Biochemist: What is the target?

Structural biologist: A stress-response A/B barrel domain-containing protein from an unclassified Polynucleobacter, possibly just one domain of it. The binder is an antibody Fv.

Biochemist: Here is the target sequence: MKSTVANVAGYHHVSIYQLLPTALGASRTENTVKLRNWLNQIVANSPEIIGFELIQGNDSSDSANNILMRVVYRNTDGLAKTRSNPEHQKMMAWFSQVSDSKRMNVDYWVSA

And the starting Fv: VH: QVQLLESGAELARPGASVKLSCKASGYTFAAYFMQWVRQRPGQGLEWIGAILPNFGITRYSQKFKGKATLTADTSSSTASMQLSSLASEDSAVYYCARLLYSLDYWGQGTSVTVSS VL: DIQMTQSPSSLSASLGGKVTITCKANQDISSYLAWYQHKPGKGPRLLIYYADKLASGISSRFSGSGSGRDYSFSISNLEPEDAATYYCLQDYSYPFTFGGGTKLEIK

Predicted starting complex, target first:
Amino acid sequence: MKSTVANVAGYHHVSIYQLLPTALGASRTENTVKLRNWLNQIVANSPEIIGFELIQGNDSSDSANNILMRVVYRNTDGLAKTRSNPEHQKMMAWFSQVSDSKRMNVDYWVSA
Amino acid sequence: QVQLLESGAELARPGASVKLSCKASGYTFAAYFMQWVRQRPGQGLEWIGAILPNFGITRYSQKFKGKATLTADTSSSTASMQLSSLASEDSAVYYCARLLYSLDYWGQGTSVTVSS
Amino acid sequence: DIQMTQSPSSLSASLGGKVTITCKANQDISSYLAWYQHKPGKGPRLLIYYADKLASGISSRFSGSGSGRDYSFSISNLEPEDAATYYCLQDYSYPFTFGGGTKLEIK
Repeated sequence: MKSTVANVAGYHHVSIYQLLPTALGASRTENTVKLRNWLNQIVANSPEIIGFELIQGNDSSDSANNILMRVVYRNTDGLAKTRSNPEHQKMMAWFSQVSDSKRMNVDYWVSA
Repeated sequence: QVQLLESGAELARPGASVKLSCKASGYTFAAYFMQWVRQRPGQGLEWIGAILPNFGITRYSQKFKGKATLTADTSSSTASMQLSSLASEDSAVYYCARLLYSLDYWGQGTSVTVSS
Repeated sequence: DIQMTQSPSSLSASLGGKVTITCKANQDISSYLAWYQHKPGKGPRLLIYYADKLASGISSRFSGSGSGRDYSFSISNLEPEDAATYYCLQDYSYPFTFGGGTKLEIK
């Protein structure tokens, strides 16, 4: 593993979820590519996001098909700014149609 | 301690390309956006672009699209900027800087001089 | 693009005195405003971020304030080493944009 975002100082939003095996006429693999591309676009346009990682669970474990997503914001105002972004809102509407409802989230601060 | 060490001064002819480097130490290089900024002689500071090394996510100022190319090598903790099709207006001091709170740590600057 | 108007472009002040520099954005930047000190031959140094937060290791003689579009930066009890050029930066949205700079001379 090259490096971890977990130690970046800031406000961490961590999610664990799965994409559905098929949704909106696409496979899990196809929707995972779309998710990654959309997230990359959001991050590239959002200077309030100071850290980002997306980790796939191992294929041969109980965590297969689980995705860990970490987004680090400068602060909670940064989180609110991202959530008000129309492109992010569009992505979230799409995400609700391609993911299962068992998403888990935790938010917390990491200090320098 | 966080340090950003930039490559040495460049002297180039118009139309050439140069590649500037910024070696990071004292923090997890791949996890933080690296920003690039320049200052032309007698001018203020001007933002060029940003890269997140872990994923190669880049963002460029419109003025520098096609001029600057940002890359990162996580194995050597080095961010690089290639400047292509150099012209006299590209003569400047170029800085790398890490984004956290704002641009909290900066390199010492690399001077690029383009002359015929 | 967000334009930053910084004033004055230069000023001269006495040791022990106080100076104030302003930056105005052409749109609301929600306190995503930083202040930098820049001396020849060195990289800029972060002094203030998020409009009023003092950067680590920076003297409390430096301060920032403001919100919305209007921001101010002050140096109190001026010392000889405060002679430099000062810049504001908005980091609200890409592209990041700097103010034009203020050259401070200590007389």

Where is the site?

Structural biologist: Numbering each chain sequentially, it spans the target's helix around N40 to N45, the loop holding P47, the strand from I50 to L54, the N-terminal loop, and R74 and K81. Every structure and effect I describe is computed, not measured.

Biochemist: The first candidate is VL F96Y, in CDR-L3, where the phenylalanine rests on target P47. How does it change binding?

Structural biologist: It is predicted to erode binding sharply. The tyrosine keeps P47 and hydrogen-bonds to target R74, but VL Y94 loses target A44. There may be little room for a hydroxyl here.

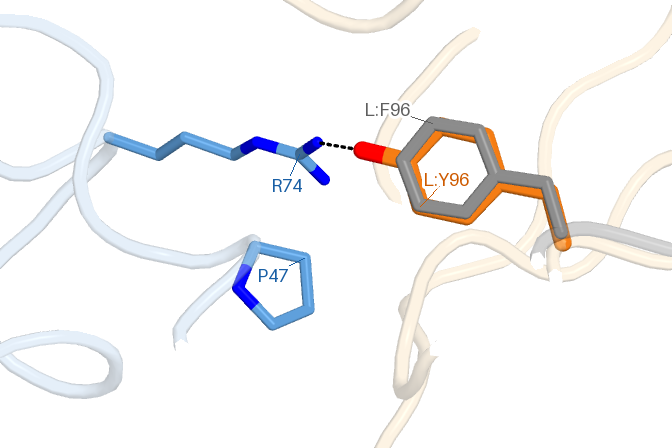
VL F96Y near target P47 and R74, with the old side chain gray, the new one orange and target residues blue. Only one of the repeated predictions is pictured each time, with dashes for its possible hydrogen bonds; a bond that most other predictions lack is treated as absent in the text.

Biochemist: VH N54, in CDR-H2, grazes target V5 and F52. Would an N54S variant lose its grip?

Structural biologist: Yes, the modelled grip loosens greatly. Serine makes no lasting contact, and VL Y32 slips off target R74, despite new packing elsewhere. The asparagine may help hold its loop in shape.

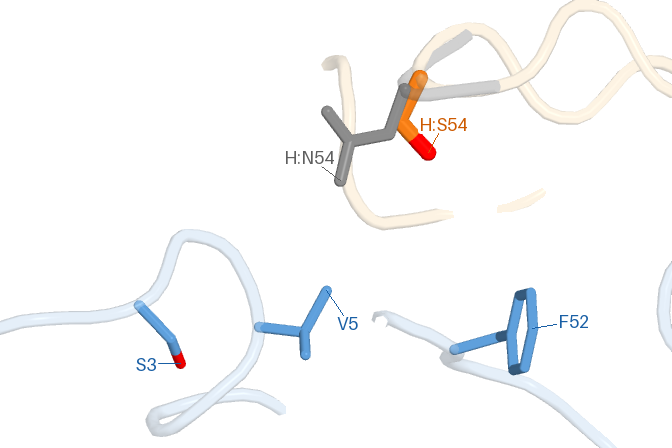
VH N54S with target S3, V5 and F52.

Biochemist: VH L100, in CDR-H3, brushes target V8, A9, I50 and R74. Is L100R a gain-of-binding mutation?

Structural biologist: No, it is predicted to lose binding. Arginine also only skims the surface, and its charge probably suits neither the nonpolar residues nor R74.

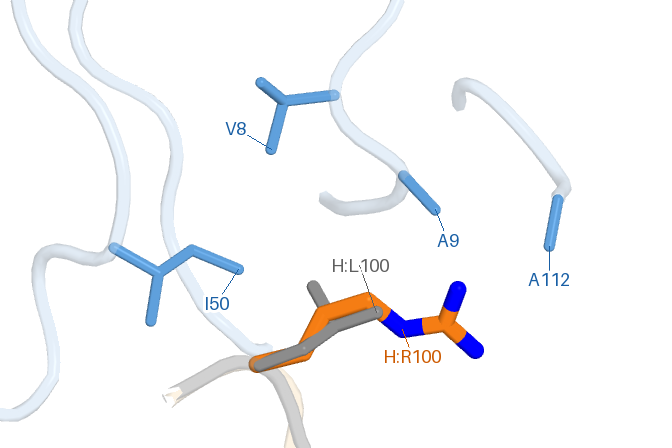
VH L100R with target V8, A9, I50 and A112.

Biochemist: VH A31, in CDR-H1, sits against target V5. What does A31F do?

Structural biologist: Computed binding falls steeply. The ring touches target T4 as well as V5, so the contacts don't explain the loss, though bulk could be the trouble.

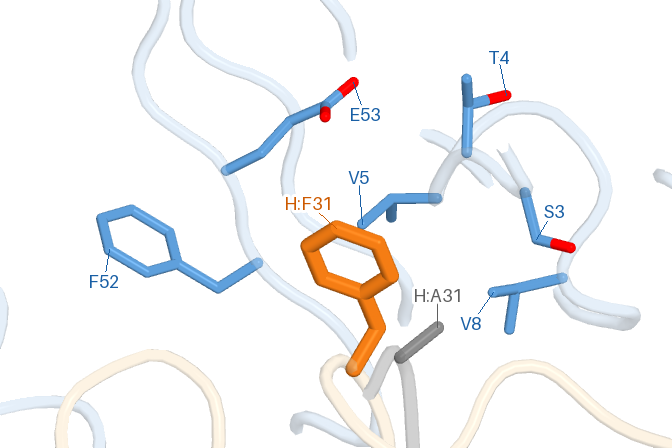
VH A31F with target T4, V5, V8 and F52.

Biochemist: VL Y32, in CDR-L1, lies against target R74 and hydrogen-bonds to the G78 backbone. Would Y32V loosen the grip?

Structural biologist: No, the predicted grip tightens, and this becomes the parent sequence. Valine hardly reaches R74, while VL Y50 gives up its hydrogen bond to target D77 and settles against R74. The smaller side chain may make room for that arrangement.

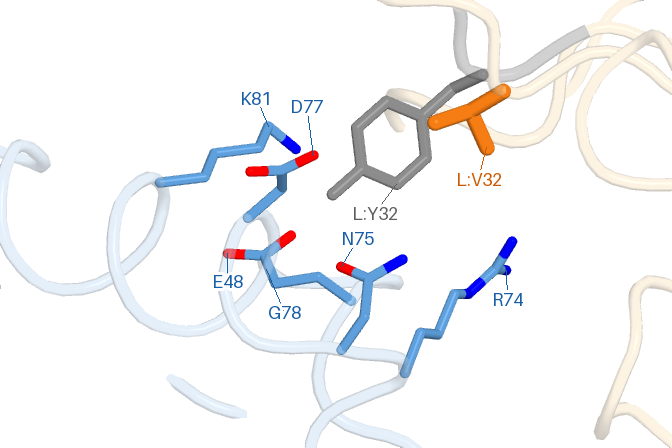
VL Y32V with target R74, N75, D77 and G78.

Biochemist: VH L99, in CDR-H3, contacts target I50. Does L99F gain binding?

Structural biologist: Yes, it is predicted to, and it joins the parent sequence. Phenylalanine spans I50 and target R74, and VL Y50 now hydrogen-bonds to R74. An aromatic ring plausibly suits both the aliphatic side chain and the flat guanidinium.

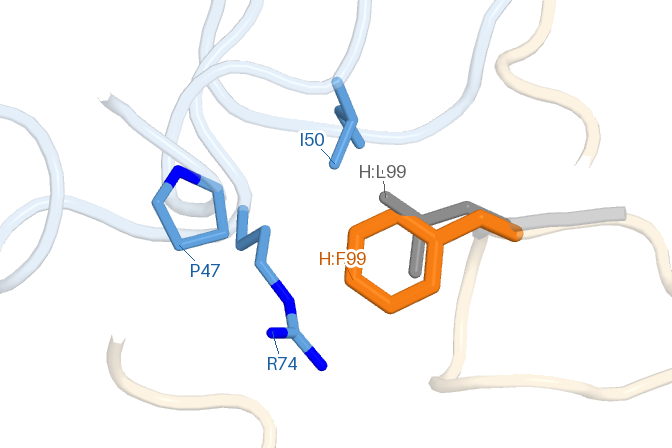
VH L99F with target P47, I50 and R74.

Biochemist: VL V32 has only a glancing contact with target R74. How does the reversion V32Y affect things?

Structural biologist: It erodes modelled binding, so valine stays. Tyrosine regains R74 and the G78 backbone and adds a hydrogen bond to target N75. Both comparisons favor the smaller residue despite its sparser contacts.

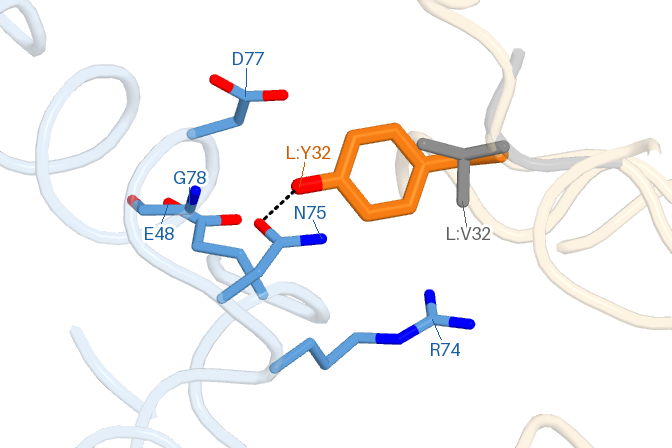
VL V32Y with target R74, N75 and G78.

Biochemist: Next comes VH F33D/I57Y with VL S93F. F33 meets target V43, I57 covers N40, V43 and A44, and S93 skims P47 and K81. Would the grip weaken?

Structural biologist: Yes, drastically in the prediction, which cannot place the antibody reliably. Charge and bulk against the target helix are plausible causes, but no single mutation can be blamed.

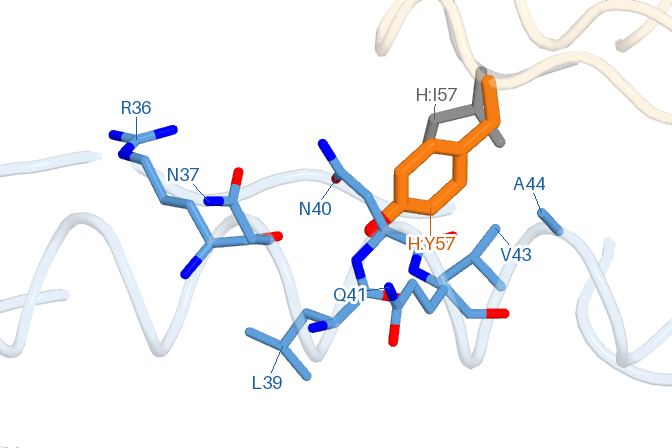
VH I57Y, with the variant laid onto the parent's pose, near target N40, V43 and A44.

Biochemist: VH Y101, in CDR-H3, lightly touches target A9, R74 and A112. Should Y101F count as a gain?

Structural biologist: No, predicted binding is neutral, and the parent sequence stands. A backbone hydrogen bond to R74 appears, and the hydroxyl seems dispensable.

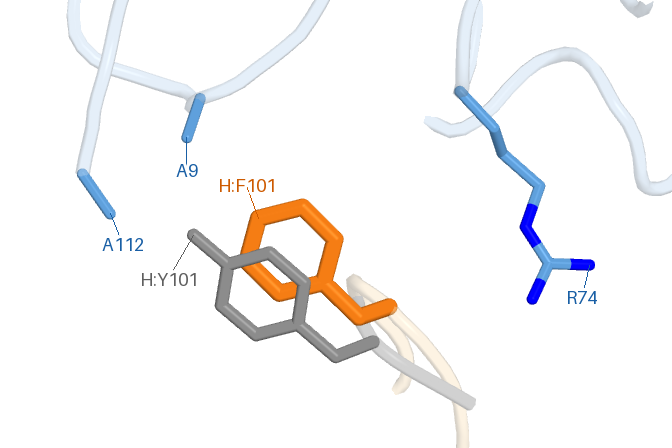
VH Y101F with target A9, R74 and A112.

Biochemist: VL S93, in CDR-L3, just reaches target P47 and K81. What is the effect of S93D alone?

Structural biologist: It leaves computed binding about where it is, so serine stays. Aspartate forms a salt bridge with K81, perhaps too exposed to solvent to add much.

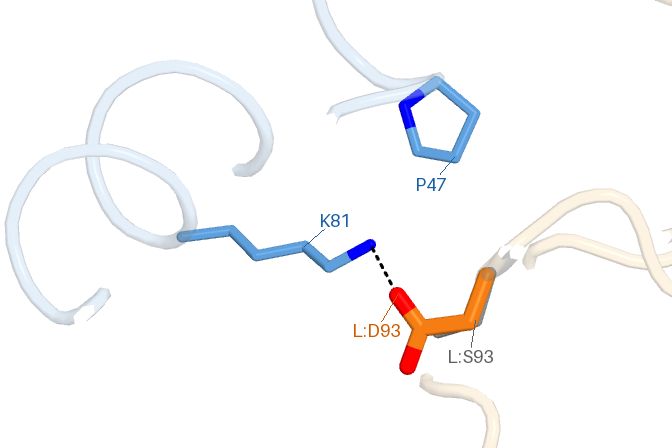
VL S93D with target P47 and K81.

Biochemist: Back at VH Y101 and its light contacts with target A9, R74 and A112, would Y101M cost any grip?

Structural biologist: No, the expected grip stays about the same, and the parent is unchanged. Methionine brushes A9 and R74, suggesting that this position needs no ring.

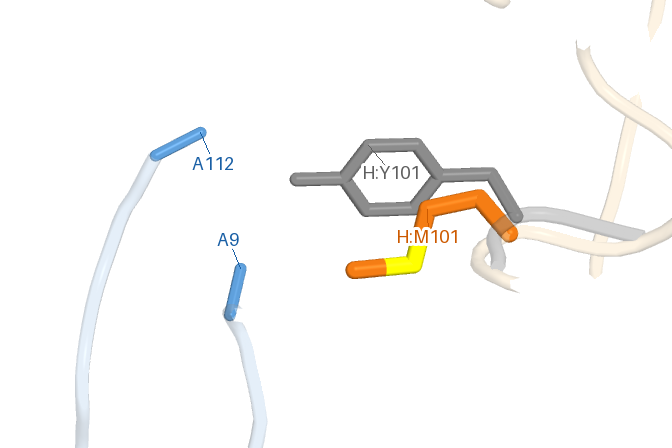
VH Y101M with target A9 and A112.

Biochemist: Take VH F33A/N54Y with VL S93N. F33 rests on target V43, N54 grazes V5 and F52, and S93 skims P47 and K81. Is that a gain?

Structural biologist: No, it is a large predicted loss. N93 hydrogen-bonds to K81, but neither A33 nor Y54 holds a contact. Despite gains elsewhere, VH A31, F55 and I57 lose target V5, E53 and V43 respectively. VH probably shifts, though the mutations' effects cannot be separated.

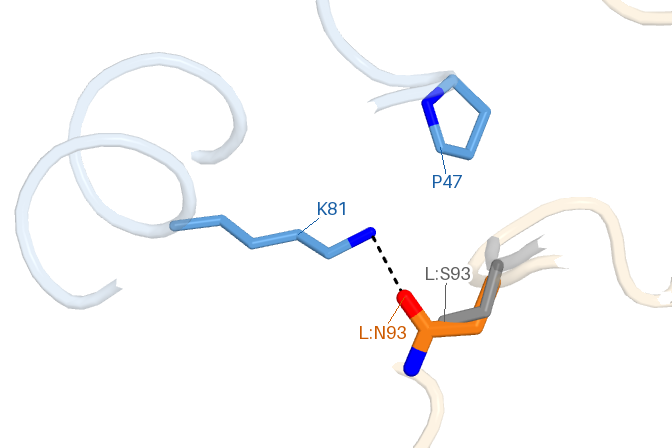
VL S93N with target P47 and K81.

Biochemist: Now VL Y50P/S93A/Y94D. Y50, in CDR-L2, engages target R74, S93 lies near P47 and K81, and Y94 covers A44, N45 and P47. How does binding respond?

Structural biologist: Predicted binding collapses, with no dependable placement of the antibody. Proline removes a partner of R74 and aspartate puts charge beside P47, and either could contribute.

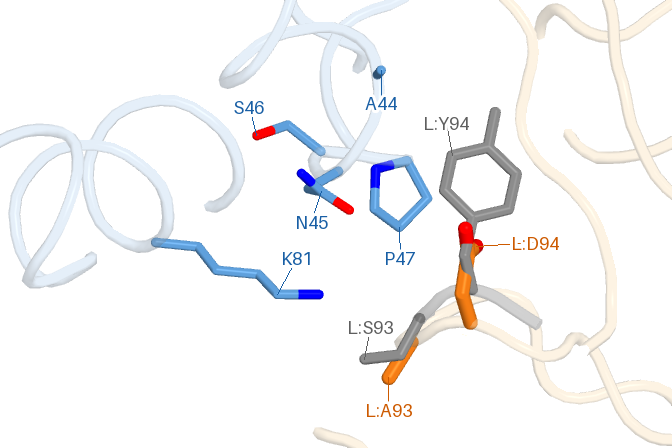
VL Y94D and S93A with target A44, N45, P47 and K81.

Biochemist: In VH, Y32 contacts target V8, T58 grazes A44, and Y101 brushes A9, R74 and A112. Would Y32F/T58Q/Y101W lose grip?

Structural biologist: Yes, the modelled grip loosens greatly. F32 and Q58 keep the old contacts, and W101 presses against A9, but VH F99 loses target I50. Tryptophan may crowd CDR-H3, although nothing isolates it.

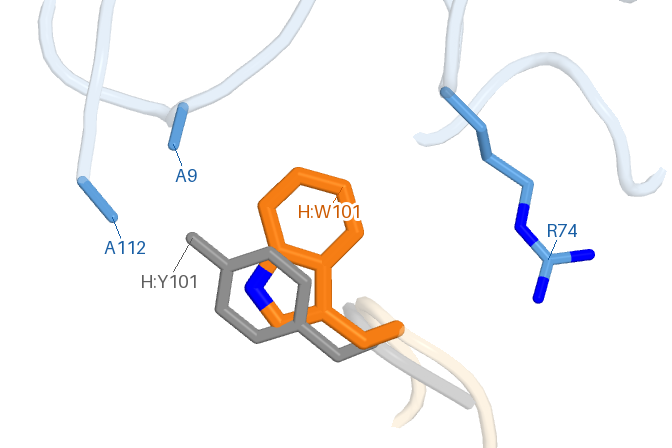
VH Y101W with target A9, R74 and A112.

Biochemist: Consider VH F55E with VL S93D/Y94V. F55, in CDR-H2, lies on target F52 and E53, S93 skims P47 and K81, and Y94 covers A44, N45 and P47. Does this candidate gain binding?

Structural biologist: Yes, it gains predicted binding and becomes the parent sequence. E55 keeps F52 and E53, adding a salt bridge to target R36 and a hydrogen bond to the L54 backbone. V94 retains P47, while D93 makes only faint contacts. VH L52 meets target F52, and VH R59 moves from target N45 to the V43 and A44 backbone. Since S93D alone is neutral, the other mutations probably matter more, but I cannot divide the credit.

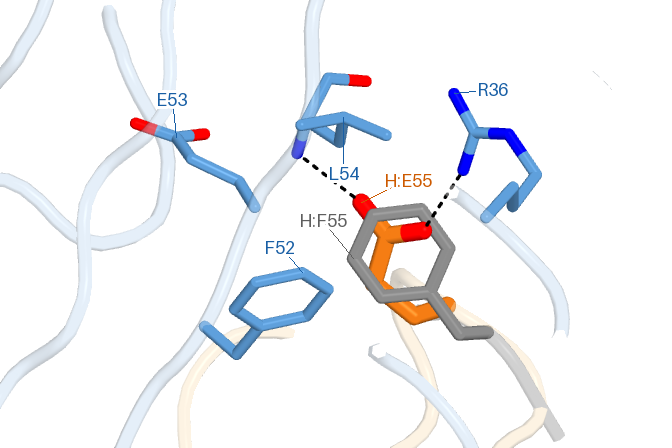
VH F55E with target R36, F52, E53 and L54.

Biochemist: VL D91, in CDR-L3, holds target R74 through a salt bridge and a backbone hydrogen bond. What does D91A do?

Structural biologist: It erodes predicted binding. Alanine only grazes P47 and R74. VL V32 moves against R74, but VH F99 loses it and VH F33 loses target V43. The acid probably positions R74 for its other partners.

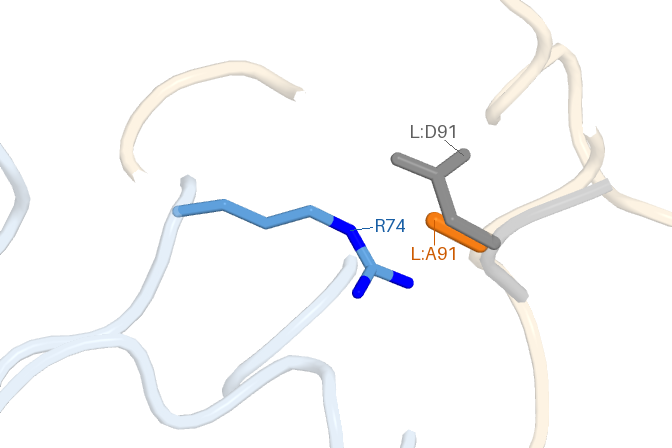
VL D91A with target R74.

Biochemist: VH R59, in CDR-H2, hydrogen-bonds to the backbone of target V43, A44, S46 and I49, and leans on A44 and P47. Would R59K weaken the grip?

Structural biologist: No, the computed grip is about the same, and arginine stays. Lysine keeps A44 and hydrogen-bonds to target N45. A long, positive side chain at the helix end may be enough.

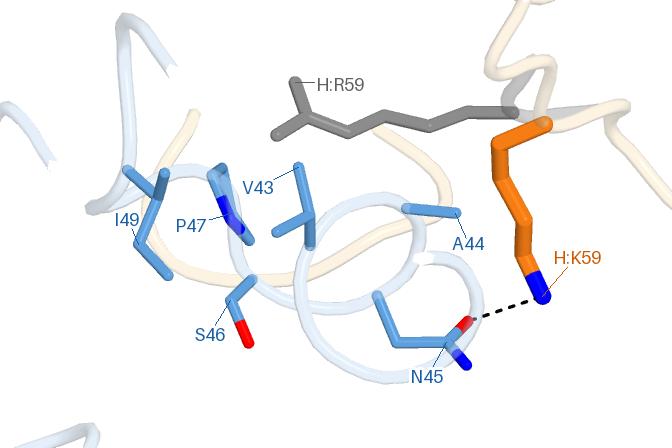
VH R59K with target V43, A44, N45, S46, P47 and I49.

Biochemist: Which design is best overall?

Structural biologist: The one carrying VH F55E/L99F and VL Y32V/S93D/Y94V. It is predicted to bind far better than the start, with a confidently modelled interface: VH: QVQLLESGAELARPGASVKLSCKASGYTFAAYFMQWVRQRPGQGLEWIGAILPNEGITRYSQKFKGKATLTADTSSSTASMQLSSLASEDSAVYYCARFLYSLDYWGQGTSVTVSS VL: DIQMTQSPSSLSASLGGKVTITCKANQDISSVLAWYQHKPGKGPRLLIYYADKLASGISSRFSGSGSGRDYSFSISNLEPEDAATYYCLQDYDVPFTFGGGTKLEIK

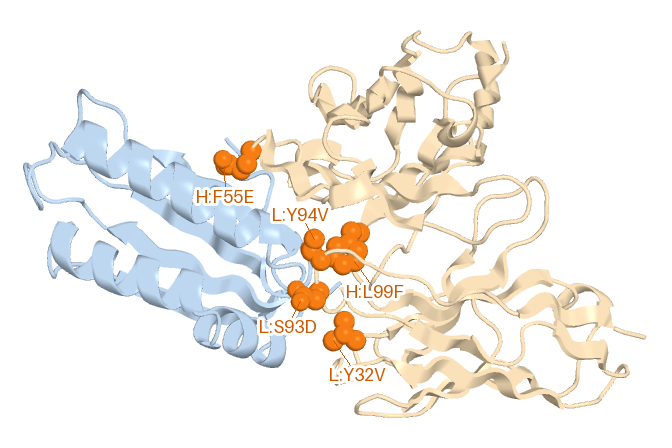
The final complex, with the target pale blue, the binder pale orange and side chains that differ from the start as orange spheres.

Biochemist: So what does this target want from a binder?

Structural biologist: The predictions favor surrounding target R74 with an acid at VL 91, aromatics at VH 99 and VL 50, and valine over tyrosine at VL 32. They favor nonpolar cover for target V43, I50 and P47, supplied by VH F33, I57 and F99 and VL V94 and F96, with VL Y92 against target K81. VH 59 takes arginine or lysine at the helix end. Glutamate at VH 55, facing target R36, is favored as part of a combination. VH 101 accepts tyrosine, phenylalanine or methionine, and VL 93 serine or aspartate.

They disfavor a bulky ring at VH 31, arginine at VH 100, a hydroxyl on VL F96, and replacing VH N54 or VL D91. An extra contact alone is a poor guide to predicted binding on this surface.